Engineer: The target is a bacterial DUF2531 family protein: MTLLSSLLLTVALTGQASPPTPDPVVNDAVSVCQQFVHVRLGNAVKPDEIRVQPVPKRAGEWLVDGKIKGPEGPLLFACLLRQGERWELLNFSLWAPQPLNSA

The starting binder is a nanobody, numbered sequentially rather than by an antibody scheme: AVQLQASGGGFVQPGGSLRLSCAASGFTFGIDIMGWFRQAPGKEREFVSYIILIVGRTYYADSVKGRFTISRDNSKNTVYLQMNSLRAEDTATYYCAKIDFNGVDGSINGKIYWGQGTQVTVSS

Structure prediction before any mutation:
């Protein structure tokens, strides 16, 4: 009884309080996407709120998305990447939530 | 050719709900960004919501957060906007949009494809 109670408390604190160490693949995808963001926008931009997720049913493909603070409000970006010995950028999107010229 | 067909608008009382649909064709759902905009008479078209189709990642204007939900059904090539707790200020023509970017060319907000509008009127 006593050991079970202590074990449950330890498991609850460990399992729910700490996020897991990021997967090396996740770190690589973030780094590659940030490199493309910097190529596009310059090294001074500071991407924020970066998220990474695998693409459902497309093994080896990853989406990285995030925000960049701009003078007229946030810009959003997304990288579609294929994992490999050299990561491949399959697509890159950059947009403002409120477009200035809605033609 | 990209084609977007919005539907589901109508007349509703304050506090009511509507669901808009946008049937899409002429491209394969992928990294495409689709969304909803609205325009009231005499005002500029304003952003409502976006979704990144391939993963379902969503974005909302502050004025609609908690009340509106964008979703997609990739098997039906359709994007939805569920509008709850509607208010008079939500009255507008609602437009479905697709954003088609090649961000490596230096452009922000590349080509935007617009659907036909669907009217939403919220009045007692």

Where do they meet?

Analyst: The binder's three CDR loops cover target strands bearing Leu63, Asp65 and Trp95, while its framework meets the target's Pro97 to Pro99 loop. Every structure and outcome here is a computed view of the interface, not a laboratory measurement.

Engineer: Assess whether Ile52Asp, in CDR2, damages binding.

Analyst: It does; predicted binding suffers badly. Ile52 rests against target Leu63, and the mutant cannot be placed reliably. Burying a charge beside that leucine is probably costly.

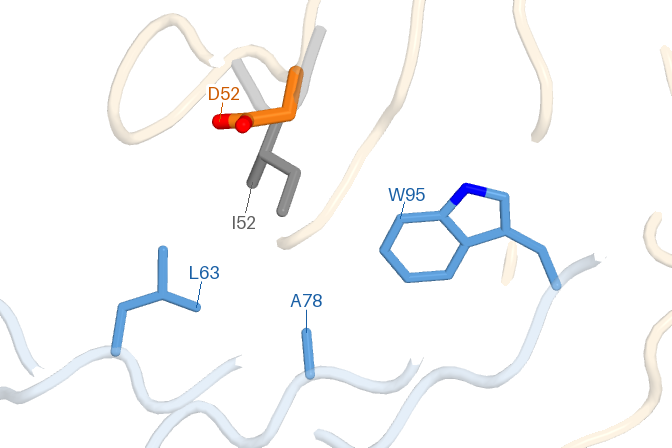
Ile52Asp near target Leu63, Ala78 and Trp95, with the old side chain gray, the new orange and target residues blue. In every panel, a dashed line is a polar contact in that particular model; the discussion ignores those that don't recur across predictions.

Engineer: Do Ile33Val in CDR1 and Tyr59Ser in CDR2 weaken or strengthen the grip?

Analyst: They greatly weaken the predicted grip, leaving no dependable pose. Both original residues touch target Trp95, and Tyr59 also meets target Leu76 and hydrogen-bonds to Asp65. Smaller side chains may leave gaps, but either substitution could be responsible.

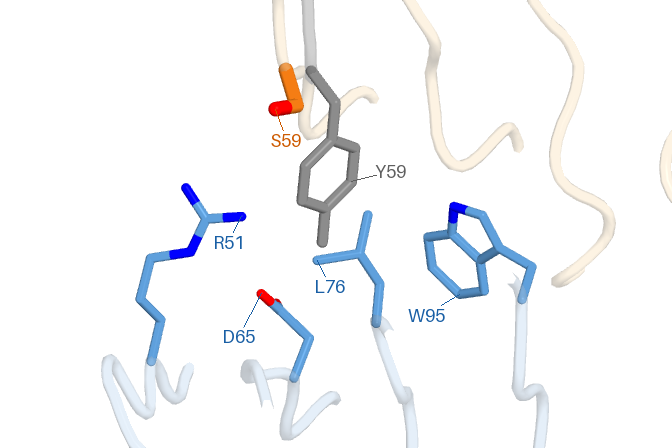
Tyr59Ser near target Asp65, Leu76 and Trp95.

Engineer: Do Ile52Val and Val55Asn, both in CDR2, make a weaker binder?

Analyst: Yes, weaker in the prediction. Val52 hardly reaches target Leu63, while Asn55 trades packing on target Val55 and Leu63 for hydrogen bonds to Arg51, Gln53 and Asp65. The binder shifts, losing framework contacts with target Gln98 and Pro99.

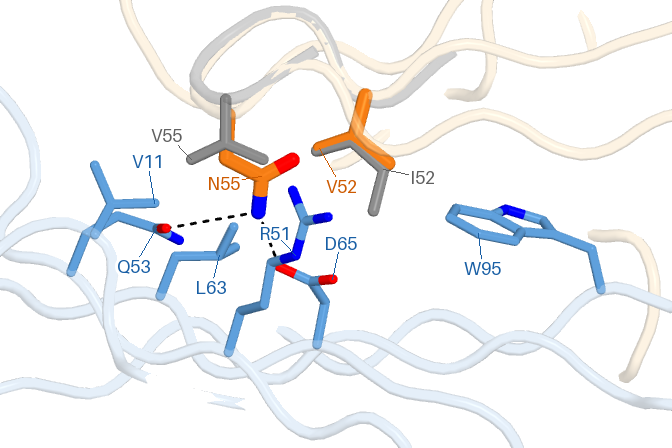
Ile52Val and Val55Asn, overlaid near target Arg51, Gln53, Leu63 and Asp65.

Engineer: Assess whether Phe29Asp in CDR1 with Asp105Asn in CDR3 damages binding.

Analyst: It doesn't; predicted binding improves, and this mutant becomes the working design. Phe29 only grazes target Arg58, whereas Asp29 hydrogen-bonds to it through the backbone, perhaps helped by opposite charges. Asn105 just brushes target Arg40, and binder Ile31 gains packing on target Ala78 and Ser93. This pair alone cannot assign the credit.

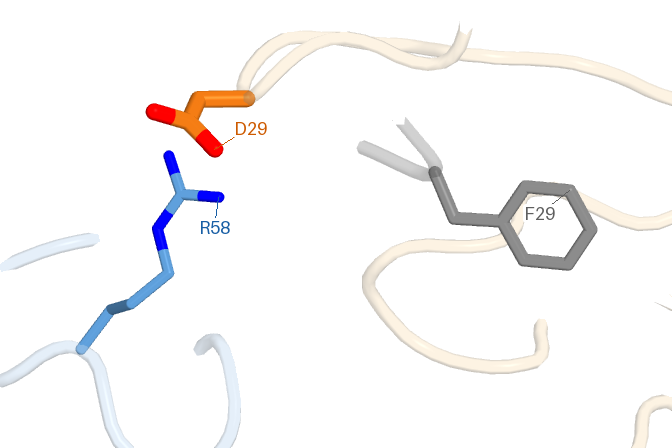
Phe29Asp, overlaid near target Arg58.

Engineer: Do Ile54Leu in CDR2 and Ile112Trp in CDR3 loosen or tighten the grip?

Analyst: Neither; the modelled grip is essentially unchanged, and they are not kept. Leu54 retains target Val55 and Leu80 but loses Leu63. Trp112 lies against target Pro99 just as isoleucine does.

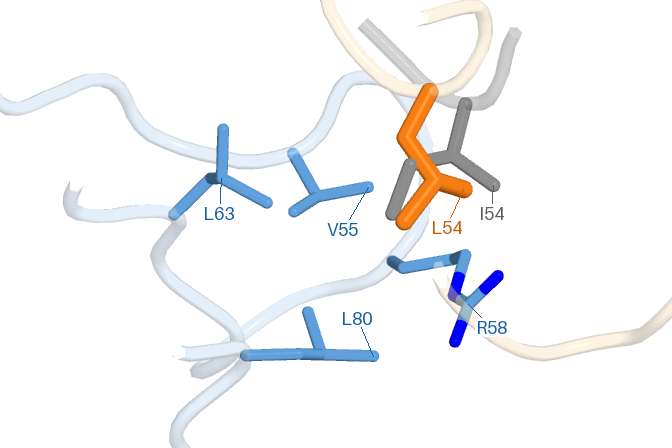
Ile54Leu among target Val55, Arg58, Leu63 and Leu80.

Engineer: Does Ile99Leu, in CDR3, make a weaker binder?

Analyst: No, a stronger one is predicted, and Leu99 joins the working design. Isoleucine scarcely reaches target Trp95, while leucine settles against it. Branching farther from the backbone probably suits the ring's position.

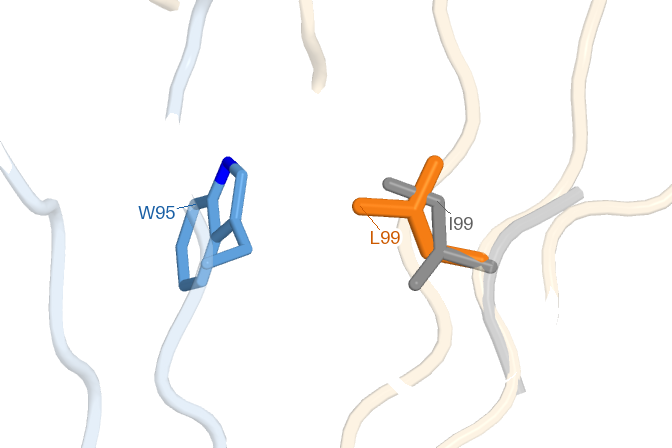
Ile99Leu beside target Trp95.

Engineer: Assess whether Ile31Trp with Ile33Phe, both in CDR1, damages binding.

Analyst: It does; computed binding falls sharply. Ile31 nestles among target Leu63, Ala78 to Leu80 and Asn91 to Ser93, but Trp31 meets only Arg58 and Leu80. Position 33 swaps target Trp95 for Ser93, and framework bonds to target Gln98 disappear. The rings may be too bulky.

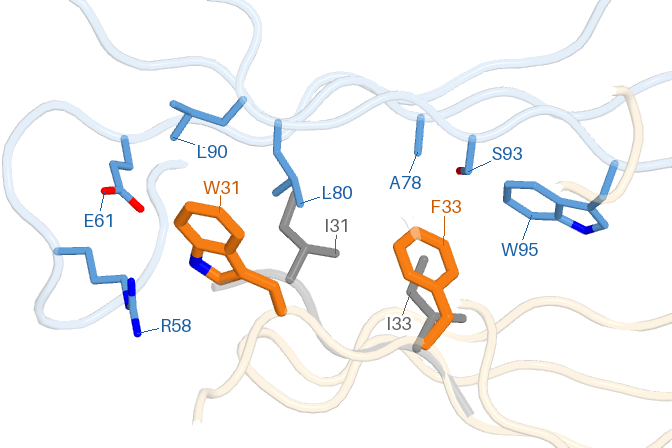
Ile31Trp and Ile33Phe, overlaid near target Arg58, Leu80, Ser93 and Trp95.

Engineer: Does Lys111Tyr, in CDR3, weaken or strengthen the grip?

Analyst: Neither, by prediction. Neither side chain makes lasting contact with the target, and the working design keeps lysine.

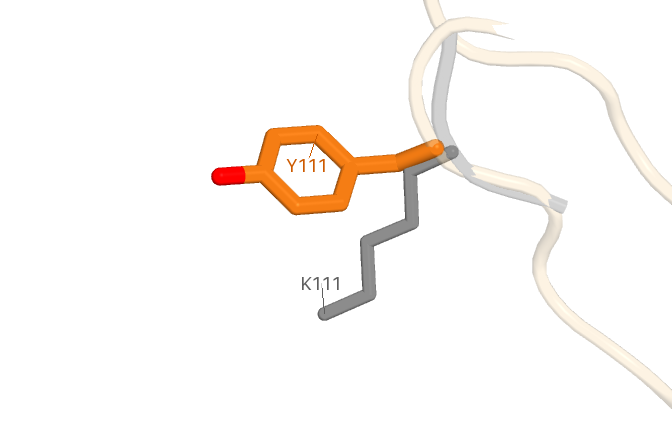
Lys111Tyr, with no target residue close enough to draw.

Engineer: Do Ile33Tyr and the CDR3 substitution Gly106Lys make a weaker binder?

Analyst: Yes, weaker as modelled. Tyr33 keeps target Trp95 and adds a hydrogen bond to Ser93, but Lys106 loses glycine's backbone bond to target Arg40. Framework contacts with target Gln98 and Pro99 also go. Either substitution might unseat the binder.

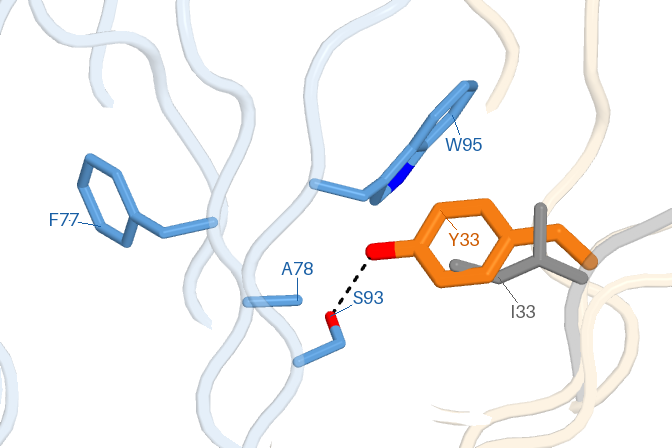
Ile33Tyr near target Ala78, Ser93 and Trp95.

Engineer: Assess whether Asp29Met damages binding.

Analyst: It does; expected binding suffers greatly. The backbone bond to target Arg58 vanishes, and binder Ile31 loses target Cys79 and Ser93. An uncharged side chain may hold CDR1 less well beside the arginine.

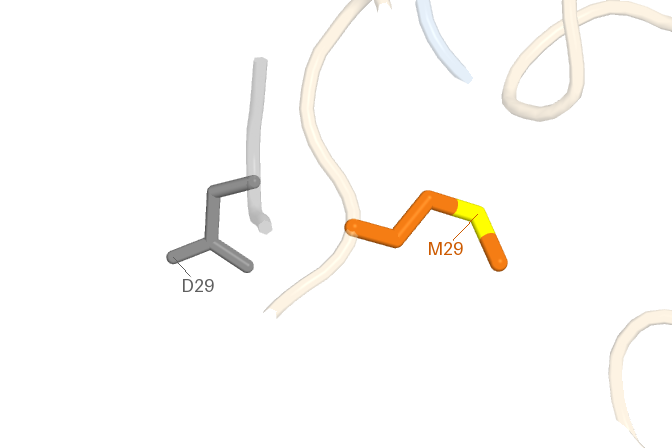
Asp29Met in overlay, with no target residue close enough to draw.

Engineer: Does Ile112Ala loosen or tighten the grip?

Analyst: Neither; the predicted grip holds about level, and Ile112 stays. Alanine gives up target Pro99 and the framework loses its bonds to target Gln98. New contacts, including binder Phe37 against target Leu100, may compensate.

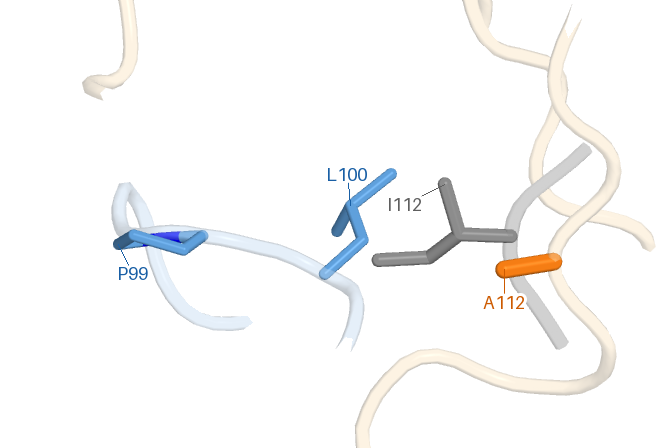
Ile112Ala near target Pro99 and Leu100.

Engineer: Does Asp29Glu make a weaker binder?

Analyst: No, computed binding is about the same. Glutamate preserves the backbone bond to target Arg58, suggesting that charge matters more than length. The working design retains Asp29.

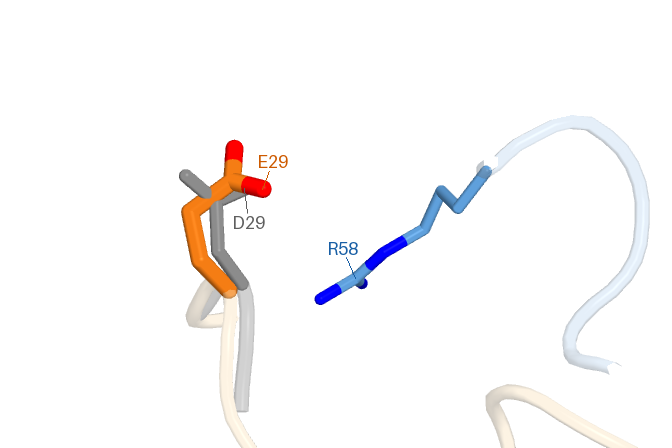
Asp29Glu beside target Arg58.

Engineer: Assess whether Ile31Leu with the CDR3 substitution Phe101Leu damages binding.

Analyst: It does; predicted binding suffers. Leu101 still meets target Ser93 and Trp95, but Leu31 keeps only target Leu80 and Asn91 from isoleucine's broad patch. That points to shape at position 31, though the pair cannot prove it.

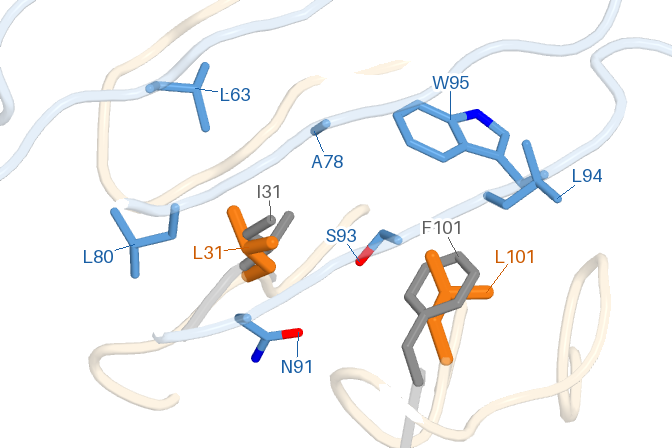
Ile31Leu and Phe101Leu near target Leu80, Asn91, Ser93 and Trp95.

Engineer: Does Ile33Trp weaken or strengthen the grip?

Analyst: It weakens the modelled grip. Tryptophan keeps target Trp95, adds Leu76 and Ala78, and hydrogen-bonds to Ser93. However, binder Ile31 loses target Ser93 and binder Phe37 loses target Pro99, so the extra bulk seems to displace other contacts.

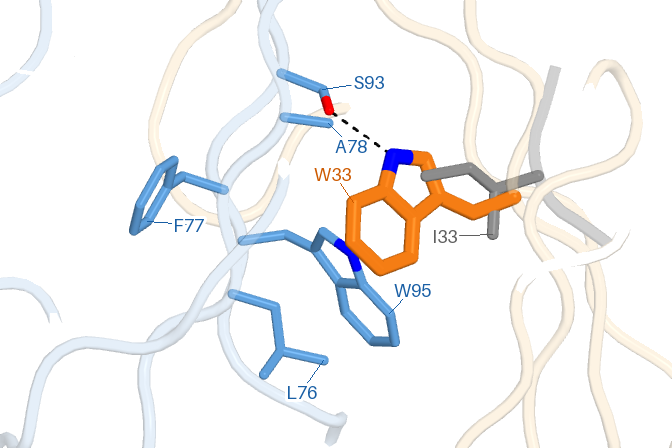
Ile33Trp among target Leu76, Ala78, Ser93 and Trp95.

Engineer: Do Ile31Gln and Val55Trp make a weaker binder?

Analyst: Yes, far weaker by prediction, with no trustworthy pose. Both original side chains lie against target Leu63 and its neighbours. A polar amide at 31 or a large ring at 55 could disrupt that packing.

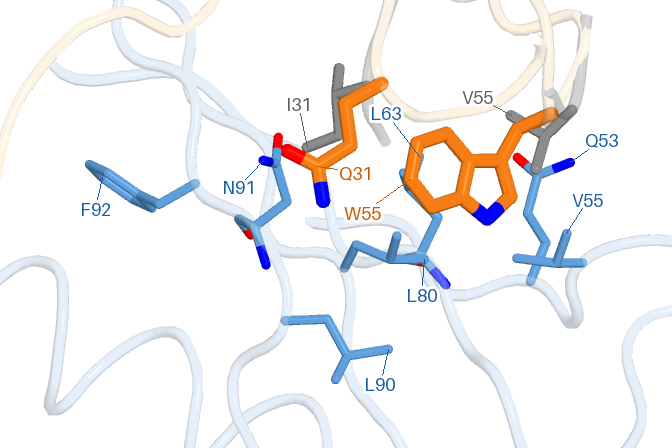
Ile31Gln and Val55Trp, laid onto the earlier pose near target Val55, Leu63, Leu80 and Asn91.

Engineer: Assess whether Ile54Val with the CDR3 substitution Ile108Thr damages binding.

Analyst: It does; expected binding drops steeply. Ile54 sits against target Val55, Leu63 and Leu80, whereas valine merely skims the surface. Thr108 still meets target Leu94. Lost reach at 54 is plausible, but added polarity at 108 may also matter.

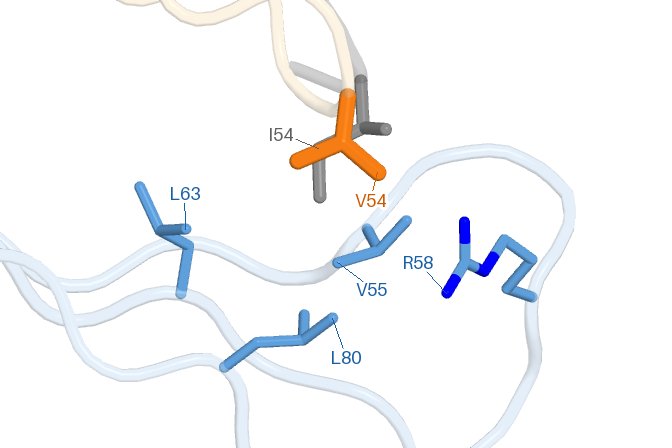
Ile54Val among target Val55, Arg58, Leu63 and Leu80.

Engineer: Does Ile52Val alone loosen or tighten the grip?

Analyst: It greatly loosens the predicted grip. One carbon shorter, valine only brushes target Leu63, and binder Ile54 loses that leucine too. Being nonpolar is apparently not enough without the reach.

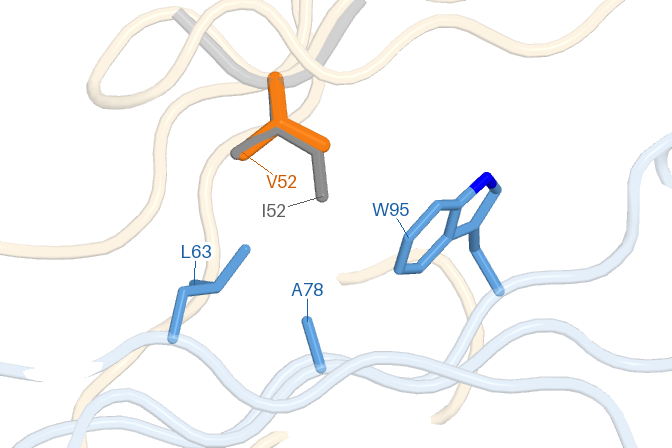
Ile52Val near target Leu63, Ala78 and Trp95.

Engineer: Does Ile33Asp make a weaker binder?

Analyst: Yes, much weaker as computed, and no reliable pose emerges. Isoleucine lies against target Trp95, where a carboxylate would probably shed water for little return.

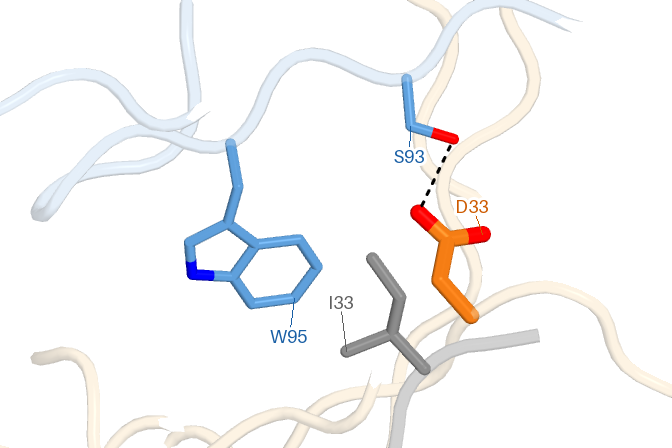
Ile33Asp near target Ser93 and Trp95.

Engineer: Assess whether Asp29Phe, restoring the starting residue, damages binding.

Analyst: It does; predicted binding suffers severely. The bond to target Arg58 goes, and binder Ile31 loses target Cys79 and Ser93. Since Asn105 remains, this shows that Asp29 contributes in its own right.

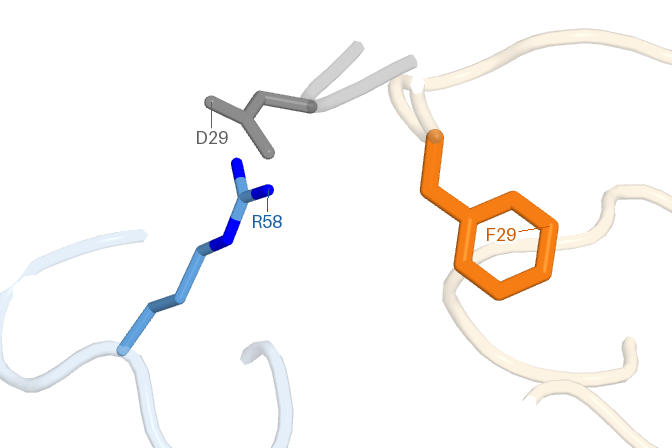
Asp29Phe beside target Arg58.

Engineer: Which design comes out best?

Analyst: The one carrying Phe29Asp, Ile99Leu and Asp105Asn: AVQLQASGGGFVQPGGSLRLSCAASGFTDGIDIMGWFRQAPGKEREFVSYIILIVGRTYYADSVKGRFTISRDNSKNTVYLQMNSLRAEDTATYYCAKLDFNGVNGSINGKIYWGQGTQVTVSS

Its predicted binding is far better than the starting design's, with moderate confidence in the interface.

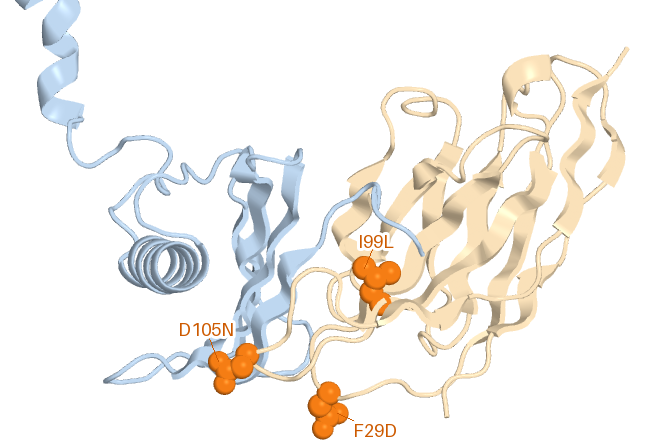
The final complex, target pale blue and binder pale orange, with Phe29Asp, Ile99Leu and Asp105Asn as orange spheres.

Engineer: What does this target want from a binder?

Analyst: The predictions favor closely fitted aliphatic side chains: Ile52 against target Leu63, and Ile33 and Leu99 against target Trp95. They also favor an acidic residue at binder position 29, near target Arg58. Paired substitutions suggest, less firmly, keeping binder Ile31, Ile54 and Val55 around target Leu63, and binder Tyr59 for both packing and hydrogen bonding. Binder positions 111 and 112 tolerate the changes tried, and the value of Asn105 is unresolved.

In the binder, avoid aspartate at 33 or 52, shortening at 52, hydrophobic residues at 29 and large rings at 33 or, probably, 31. Extra local contacts need not improve predicted binding when the rest of the interface loses its fit.